The target is the sulfurtransferase TusA, a small sulfur-carrier protein. The site is a face of its beta sheet, together with the N-terminus, where acidic side chains lie beside a few hydrophobic ones.

Target sequence: MSEYTLDCLGEACPVPLMKTEKELEKLNVGDLLIVSIDHSCAMKNVPEWARAQGHNVEIEEVDDGEWEVVIEKTK

The binder is an antibody Fv with a heavy chain (HC) and a light chain (LC).

Starting design: VH: QVQLQESGPGLVKPSQTLSLTCSFSGFSLDYFLTSVGWIRQPSGKGLEWLAHIYRHDDKFYNPSLKSRLTISKDTSKNQVSLKITSVTAADTAVYFCARFVILKYSLDSWGQGTLVTVSS VL: DIQMTQSTSSLSASVGDRVTITCRASQSISRRLNWYQQKPGKAVKLLIYWAKKLQSGVPSRFSGSGSGTDYTLTISSLQQEDFATYFCQQITVSSWTFGQGTKLEIK

In silico complex, binder last:
Amino acid sequence: MSEYTLDCLGEACPVPLMKTEKELEKLNVGDLLIVSIDHSCAMKNVPEWARAQGHNVEIEEVDDGEWEVVIEKTK
Amino acid sequence: QVQLQESGPGLVKPSQTLSLTCSFSGFSLDYFLTSVGWIRQPSGKGLEWLAHIYRHDDKFYNPSLKSRLTISKDTSKNQVSLKITSVTAADTAVYFCARFVILKYSLDSWGQGTLVTVSS
Amino acid sequence: DIQMTQSTSSLSASVGDRVTITCRASQSISRRLNWYQQKPGKAVKLLIYWAKKLQSGVPSRFSGSGSGTDYTLTISSLQQEDFATYFCQQITVSSWTFGQGTKLEIK
Repeated sequence: MSEYTLDCLGEACPVPLMKTEKELEKLNVGDLLIVSIDHSCAMKNVPEWARAQGHNVEIEEVDDGEWEVVIEKTK
Repeated sequence: QVQLQESGPGLVKPSQTLSLTCSFSGFSLDYFLTSVGWIRQPSGKGLEWLAHIYRHDDKFYNPSLKSRLTISKDTSKNQVSLKITSVTAADTAVYFCARFVILKYSLDSWGQGTLVTVSS
Repeated sequence: DIQMTQSTSSLSASVGDRVTITCRASQSISRRLNWYQQKPGKAVKLLIYWAKKLQSGVPSRFSGSGSGTDYTLTISSLQQEDFATYFCQQITVSSWTFGQGTKLEIK
């Protein structure tokens, strides 16, 4: 299990989702991807997409208007 | 209610193996990215992380102590155990177990600690 | 490997004082920084996570701030029960790194 970070602060949809998908493809099952987001569109779309892929996902607001999305690759 | 409790031998002779068990309740290691691990504190000194373990048997060790440490779990008993081989007086400390939770990236619950003394 | 430094090992203050405890990371971190309180004979208590988020049940006189390499814990009006040792921590899923601790004592 390895932890990887992806900084998407300042990036609007669809860029955070596109980067998230690309980075997850490089990871092994059981690895974590932590995505930093500050756009409300991406805060909704990235967790929704990752859950739809069957991954385990949690999200936390870490500052006003900033979120971290924690994705555990399951497949 | 989340609770963790350490148990250990109290006194261990030099060169022997120190065995510790953390028994916990109110949560399970089967939950997403929950971990239980061990931290020690020699008298008058700071906190030193030793090891922690996740549900898929992913184990992480302090690199400076890794050759002497073995962490294991028994999920059916809600227990996490640590062994430290070849102990010396430097291993005399209070030993804590604690729970890591991913949403907070923190150790949100700790045991009260157990004193282990290494002495002849 | 990230080192966490609390440059002040001991600090004296009086009830009612505003107290600031500092913590420095050896390199920039992503605000995954925690503060813990330790009193003799008691379990260690989480105070602050994500650099500034208050753990449930912790009084609002505690606050955290910082970014990059420099982080602070502030107690706005010190109470008798706040005399303790305070640890910062940088944490990843694979490594749990503590600062050396700062002991807060009665002046």

Numbering is sequential along each chain. Structures and outcomes alike are computed, so every verdict on binding describes a predicted interface that no experiment has checked. Each trial makes a replacement in the incumbent, the best design so far.

## Trial 1: HC position 32

HC F32, in CDR-H1, lies against target N56, E58 and E72. Is HC F32->T positive, negative or null for affinity?

Null, by prediction, so phenylalanine stays. Threonine touches only target E72 and hydrogen-bonds to it. Neighboring contacts shift, and HC Y31 loses its hydrogen bond to target E58. The gains and losses may roughly cancel.

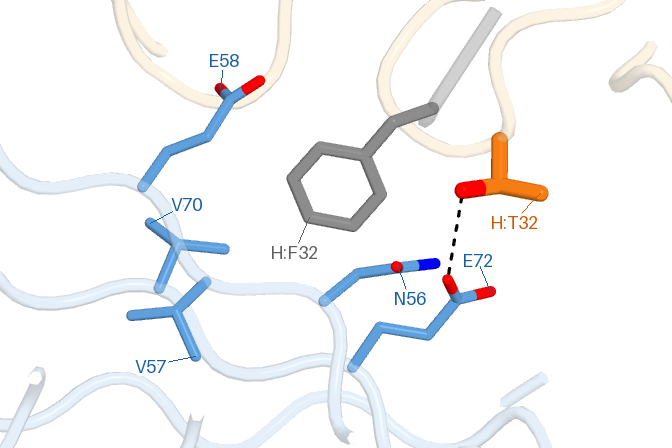
HC F32->T, old side chain gray and new one orange, with target N56, E58 and E72 in blue. The close-ups each come from a single predicted structure, whose polar contacts are dashed; the text counts only contacts that most of the models share.

## Trial 2: LC position 52

LC K52, in CDR-L2, forms a salt bridge with target D63. Does LC K52->Y make the antibody bind better?

No, it is predicted to bind worse, and lysine is kept. The tyrosine cannot be placed reliably, so its contacts are unknown. A neutral ring cannot reproduce the charge pairing with aspartate, which is the likely cost.

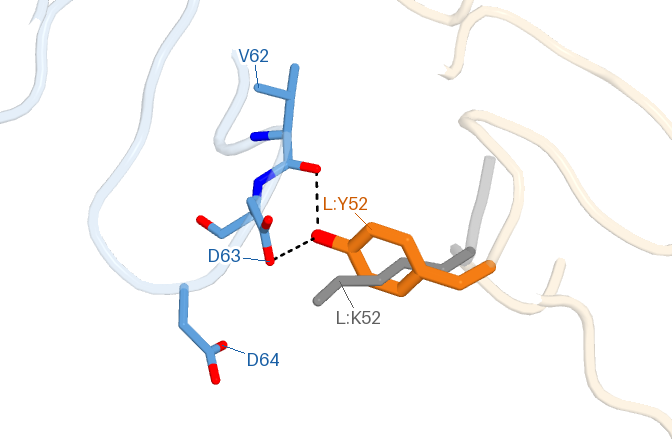
LC K52->Y beside target V62, D63 and D64.

## Trial 3: HC position 105

HC Y105, in CDR-H3, hydrogen-bonds to target E3. Is the HC Y105->F variant predicted to be the better binder?

No, it is predicted to be comparable, and the incumbent stands. Lacking the hydroxyl, phenylalanine gives up the hydrogen bond and rests against target I34. That hydrophobic contact may make up for the polar one.

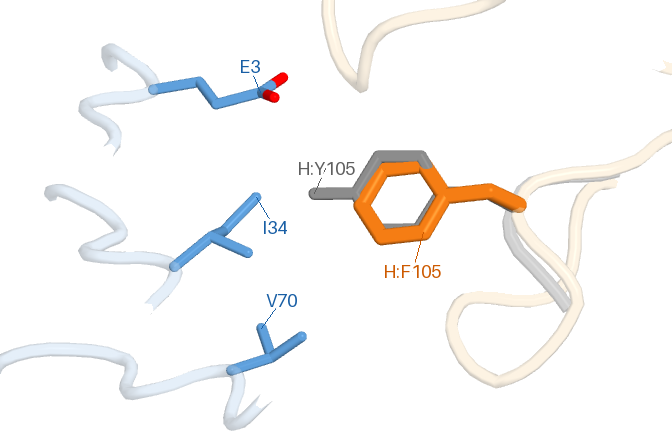
HC Y105->F with target E3, I34 and V70.

## Trial 4: LC position 50

LC W50, in CDR-L2, spreads across target E60, V62 and E68. Is LC W50->N worth making?

Not for binding, since no change is expected, and tryptophan stays. Asparagine only grazes target E60 and V62, while LC R31 trades its salt bridge with target D63 for contact with target V62. The contacts do not explain why losing so large a ring costs so little.

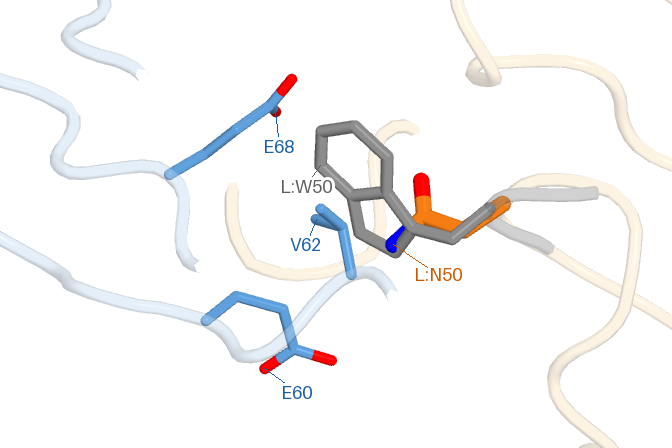
LC W50->N near target E60, V62 and E68.

## Trial 5: HC position 31

HC Y31, in CDR-H1, makes a hydrogen bond to target E58. Does the HC Y31->R variant retain less affinity than the incumbent?

No, predicted affinity is about the same, and the replacement is not adopted. Arginine finds no lasting partner on the target. This suggests that the hydrogen bond is dispensable, and that a positive charge near a glutamate does not guarantee a salt bridge.

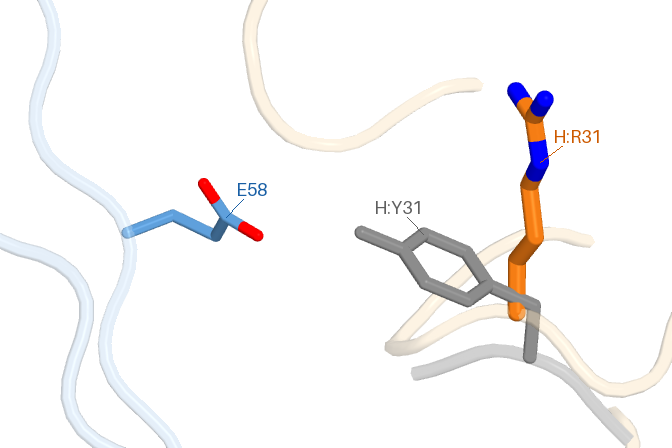
HC Y31->R and target E58.

## Trial 6: HC position 56

HC H56, in CDR-H2, just brushes target E72. Is the HC H56->Y variant a stronger or weaker binder than the incumbent?

Weaker, as modelled, so histidine remains. The tyrosine's placement is uncertain, leaving no contacts to explain the result. One possibility is that the larger ring fits poorly at this edge of the interface.

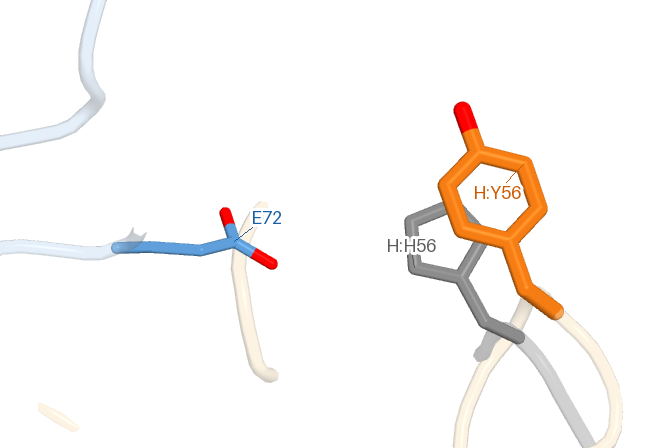
HC H56->Y next to target E72.

## Trial 7: HC position 105

The incumbent still has HC Y105 and its hydrogen bond to target E3. Is HC Y105->R positive, negative or null for affinity?

Positive, by prediction, and this variant becomes the incumbent. Arginine forms salt bridges with both target E3 and E68. Elsewhere, HC L33 gains contact with target V70 and HC D58 hydrogen-bonds to the backbone of target M1, although LC R32 loses its bridge to target E3. A long, positive side chain reaching two glutamates probably accounts for the gain in this setting.

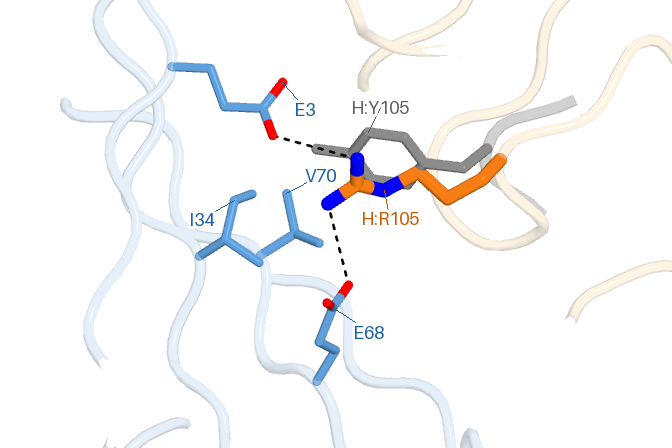
HC Y105->R among target E3, I34, E68 and V70.

## Trial 8: HC position 105

HC R105 now pairs with target E3 and E68. Does HC R105->V make the antibody bind better?

No, it is predicted to bind far worse, so arginine is retained. No dependable geometry emerges for the valine. Short, branched and uncharged, it cannot form either salt bridge, and it probably also lacks the reach that lets an aromatic ring meet the target from here.

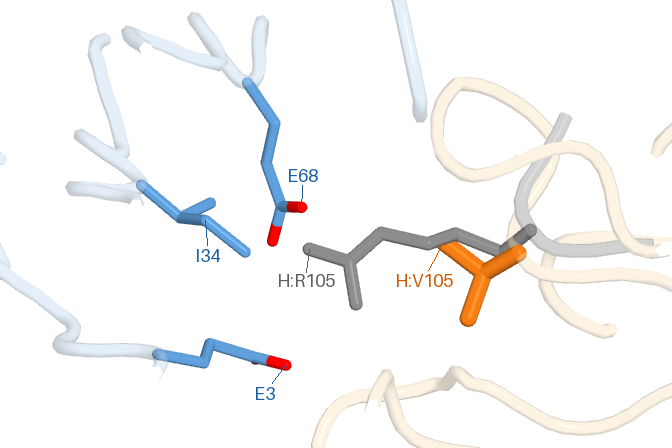
HC R105->V with target E3, I34 and E68.

## Trial 9: LC position 91

LC I91, in CDR-L3, has no consistent contact with the target. Is the LC I91->V variant predicted to be the better binder?

No, the prediction is comparable, and isoleucine stays. Valine makes no consistent contact either, though HC F32 picks up one with target V70. Trimming one carbon from a side chain that does not engage the target appears to matter little.

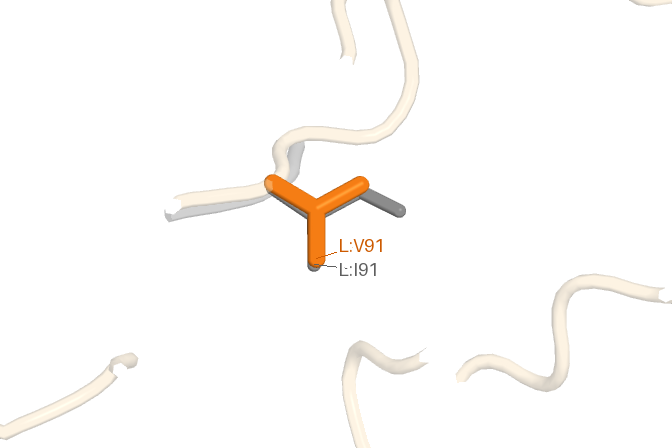
LC I91->V, with no target residue close enough to be drawn.

## Trial 10: LC position 93

LC V93, in CDR-L3, sits against target E3 and L32. Is LC V93->I worth making?

Not for binding, which is expected to stay level, so valine is kept. Isoleucine touches the same two residues. Either branched hydrophobic side chain seems to serve, and the extra carbon finds no new partner.

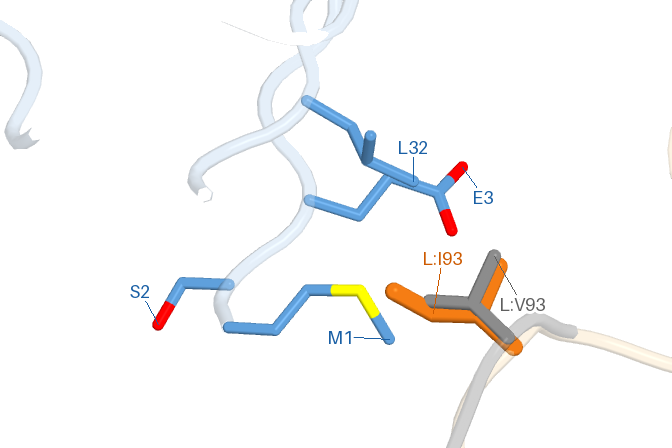
LC V93->I beside target M1, S2, E3 and L32.

## Trial 11: LC position 32

In the incumbent, LC R32 of CDR-L1 forms a salt bridge with target E68. Does the LC R32->F variant retain less affinity?

Yes, it is predicted to retain less, and arginine stays. Phenylalanine lies against target V62 and E68 but offers no charge. LC W50 also loses contact with target E68, and LC K53 loses both its salt bridge to target E60 and its hydrogen bond to the backbone of target E61. The cost probably combines the missing charge pair with disturbance of the neighboring CDR-L2.

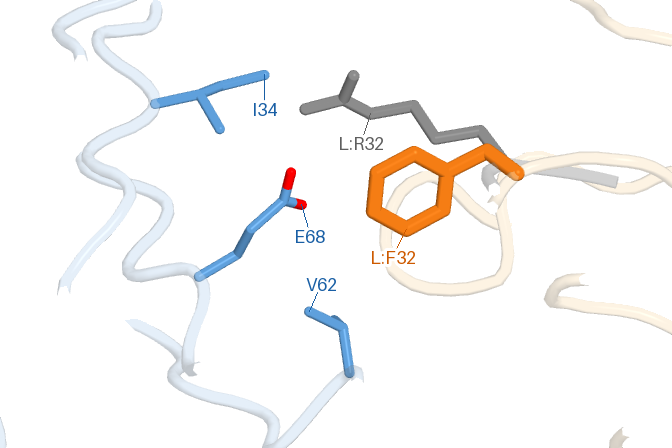
LC R32->F near target I34, V62 and E68.

## Trial 12: LC position 31

LC R31, also in CDR-L1, makes a salt bridge with target E66. Is the LC R31->H variant a stronger or weaker binder than the incumbent?

Neither, as it is modelled about on par, and the incumbent stands. The shorter, mostly neutral histidine loses the bridge and only skims target D63. Salt bridges apparently differ in value, and this one may contribute little.

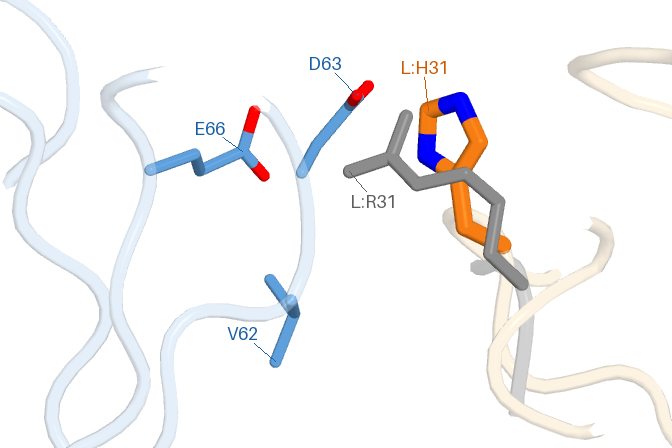
LC R31->H with target V62, D63 and E66.

## Trial 13: HC position 60

HC F60, in CDR-H2, rests against target M1, as do HC Y54 and HC D58 in the starting design. Is HC F60->I positive, negative or null for affinity?

Negative, by prediction, so phenylalanine remains. Isoleucine keeps no stable contact with the target. Hydrophobic character alone seems insufficient, perhaps because the ring supplies the reach and flat face that suit a methionine.

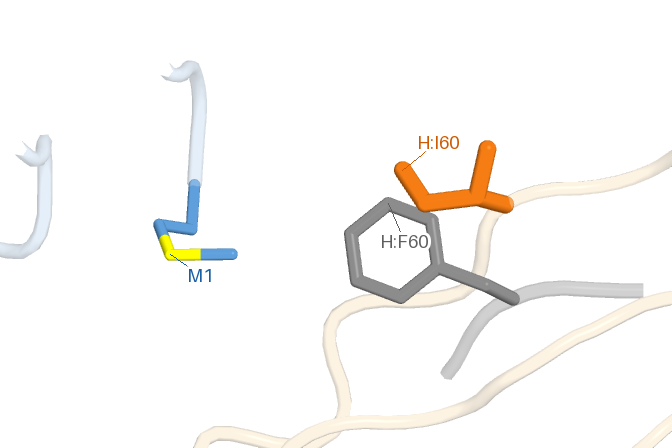
HC F60->I and target M1.

## Trial 14: HC position 33

HC L33, in CDR-H1, makes hydrophobic contact with target L32 and V70. Does HC L33->G make the antibody bind better?

Yes, predicted binding goes up, and this variant, which also carries HC R105, becomes the incumbent. Glycine has no persistent target contact, but its neighbor HC F32 now reaches target L32. Removing the leucine may relieve crowding or allow the loop a more favorable backbone shape, though the contacts alone do not settle the cause.

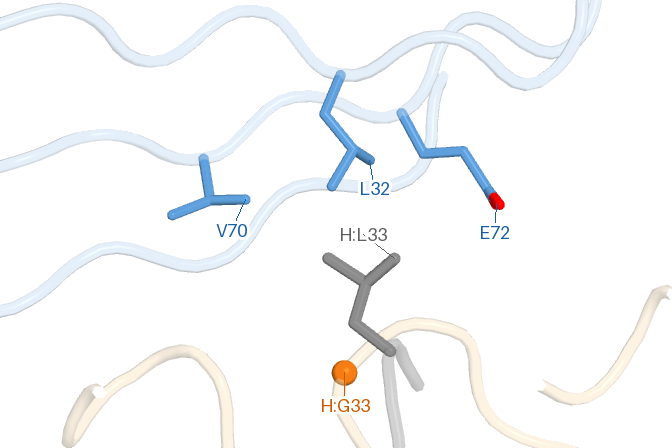
HC L33->G near target L32, V70 and E72.

## Trial 15: HC position 32

HC F32 now touches target L32, N56, V57, E58 and E72. Is the HC F32->L variant predicted to be the better binder?

No, it is predicted to be worse, and phenylalanine is kept. Leucine holds the other contacts but misses target L32, so the ring's broader coverage may matter. The smaller threonine was tolerated in trial 1, but it added a hydrogen bond that leucine cannot make, and HC L33 was still present.

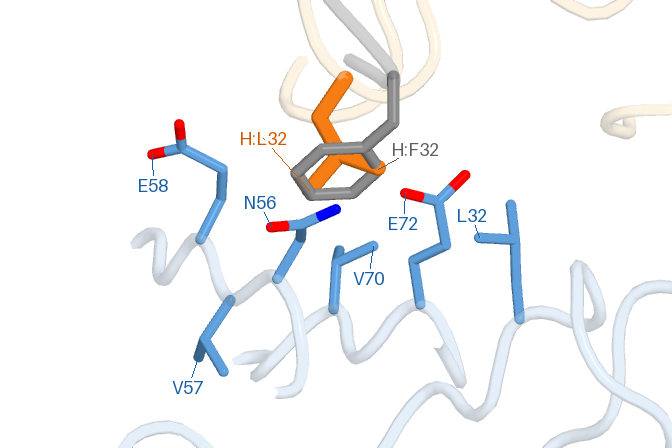
HC F32->L among target L32, N56, V57, E58 and E72.

## Trial 16: HC position 60

The ring of HC F60 still lies against target M1. Is HC F60->R worth making?

Probably not, as binding is predicted to fall, and the incumbent stands. Arginine hydrogen-bonds to the backbone of target M1 and HC H56 gains a hydrogen bond to target E72, while HC F32 loses touch with target L32. The new polar contacts apparently do not repay the lost packing. Together with the isoleucine result, this points to a preference for an aromatic ring here.

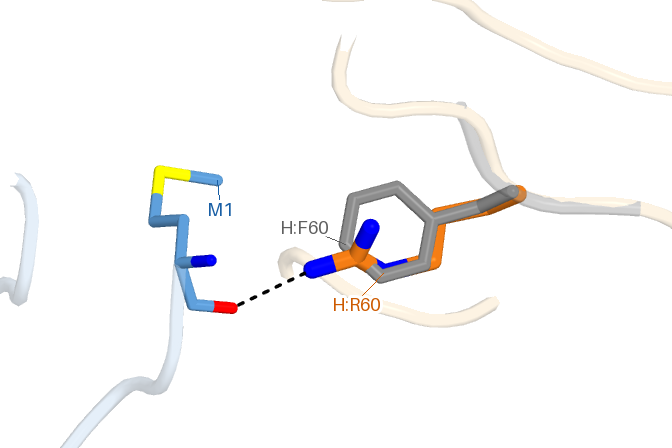
HC F60->R next to target M1.

## Trial 17: HC position 105

HC R105 forms salt bridges with target E3 and E68, in an incumbent that carries HC G33. Does the HC R105->Y variant retain less affinity?

No, it is predicted to hold more, and it becomes the incumbent. Tyrosine hydrogen-bonds to target E3 and lies against target E3, I34 and V70. Both glutamates still find charged partners, as LC R32 bridges to target E3 and LC R31 to target E68. HC I102 gains contact with target E58, while a few contacts lapse, including that of HC F32 with target L32.

This reverses the order seen in trial 7, and the only sequence difference between the two comparisons is at HC position 33. Glycine there may let the tyrosine settle onto the hydrophobic patch while the LC arginines pair with the acids.

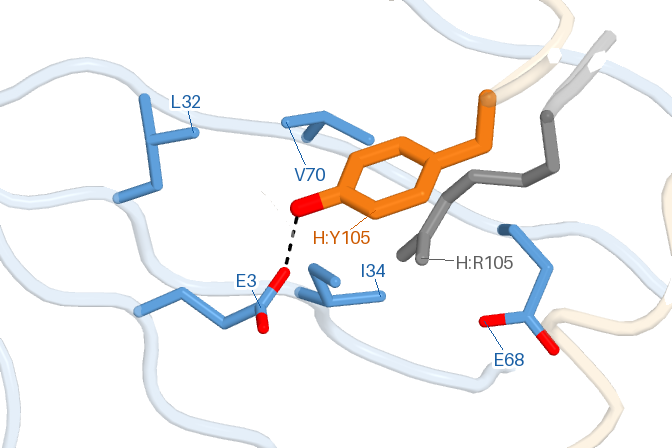
HC R105->Y with target E3, L32, I34, E68 and V70.

## The resulting design

The best design overall is the one from trial 17: VH: QVQLQESGPGLVKPSQTLSLTCSFSGFSLDYFGTSVGWIRQPSGKGLEWLAHIYRHDDKFYNPSLKSRLTISKDTSKNQVSLKITSVTAADTAVYFCARFVILKYSLDSWGQGTLVTVSS VL: DIQMTQSTSSLSASVGDRVTITCRASQSISRRLNWYQQKPGKAVKLLIYWAKKLQSGVPSRFSGSGSGTDYTLTISSLQQEDFATYFCQQITVSSWTFGQGTKLEIK

Because HC position 105 has returned to tyrosine, this design differs from the start only by HC L33->G, yet it is predicted to bind far better. Its interface is modelled with confidence.

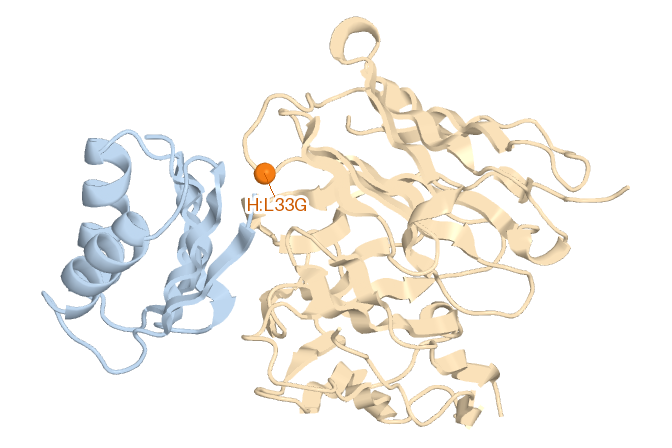
The whole final complex, target pale blue and binder pale orange, with the HC L33->G position marked by orange spheres.

## What this target wants

The predictions favor aromatic side chains on the target's hydrophobic residues, with well-placed positive charges on the acids around them. HC F60 suits target M1, and HC F32 covers target N56, V57, E58 and E72. HC position 105 favors a large side chain that reaches the sheet: arginine leads when HC position 33 is leucine, but the best combination is glycine there with tyrosine against target E3, I34 and V70. Among the charges, LC K52 at target D63 and LC R32 at target E3 or E68 have the clearest support.

HC position 31 and LC positions 31, 50, 91 and 93 each tolerate the one replacement tried. Predicted binding suffers when LC K52 or LC R32 becomes aromatic, when HC F60 loses its ring, and with HC F32->L, HC H56->Y or especially valine at HC position 105. The predictions also favor avoiding leucine at HC position 33, where glycine does better despite giving up direct contact with the target.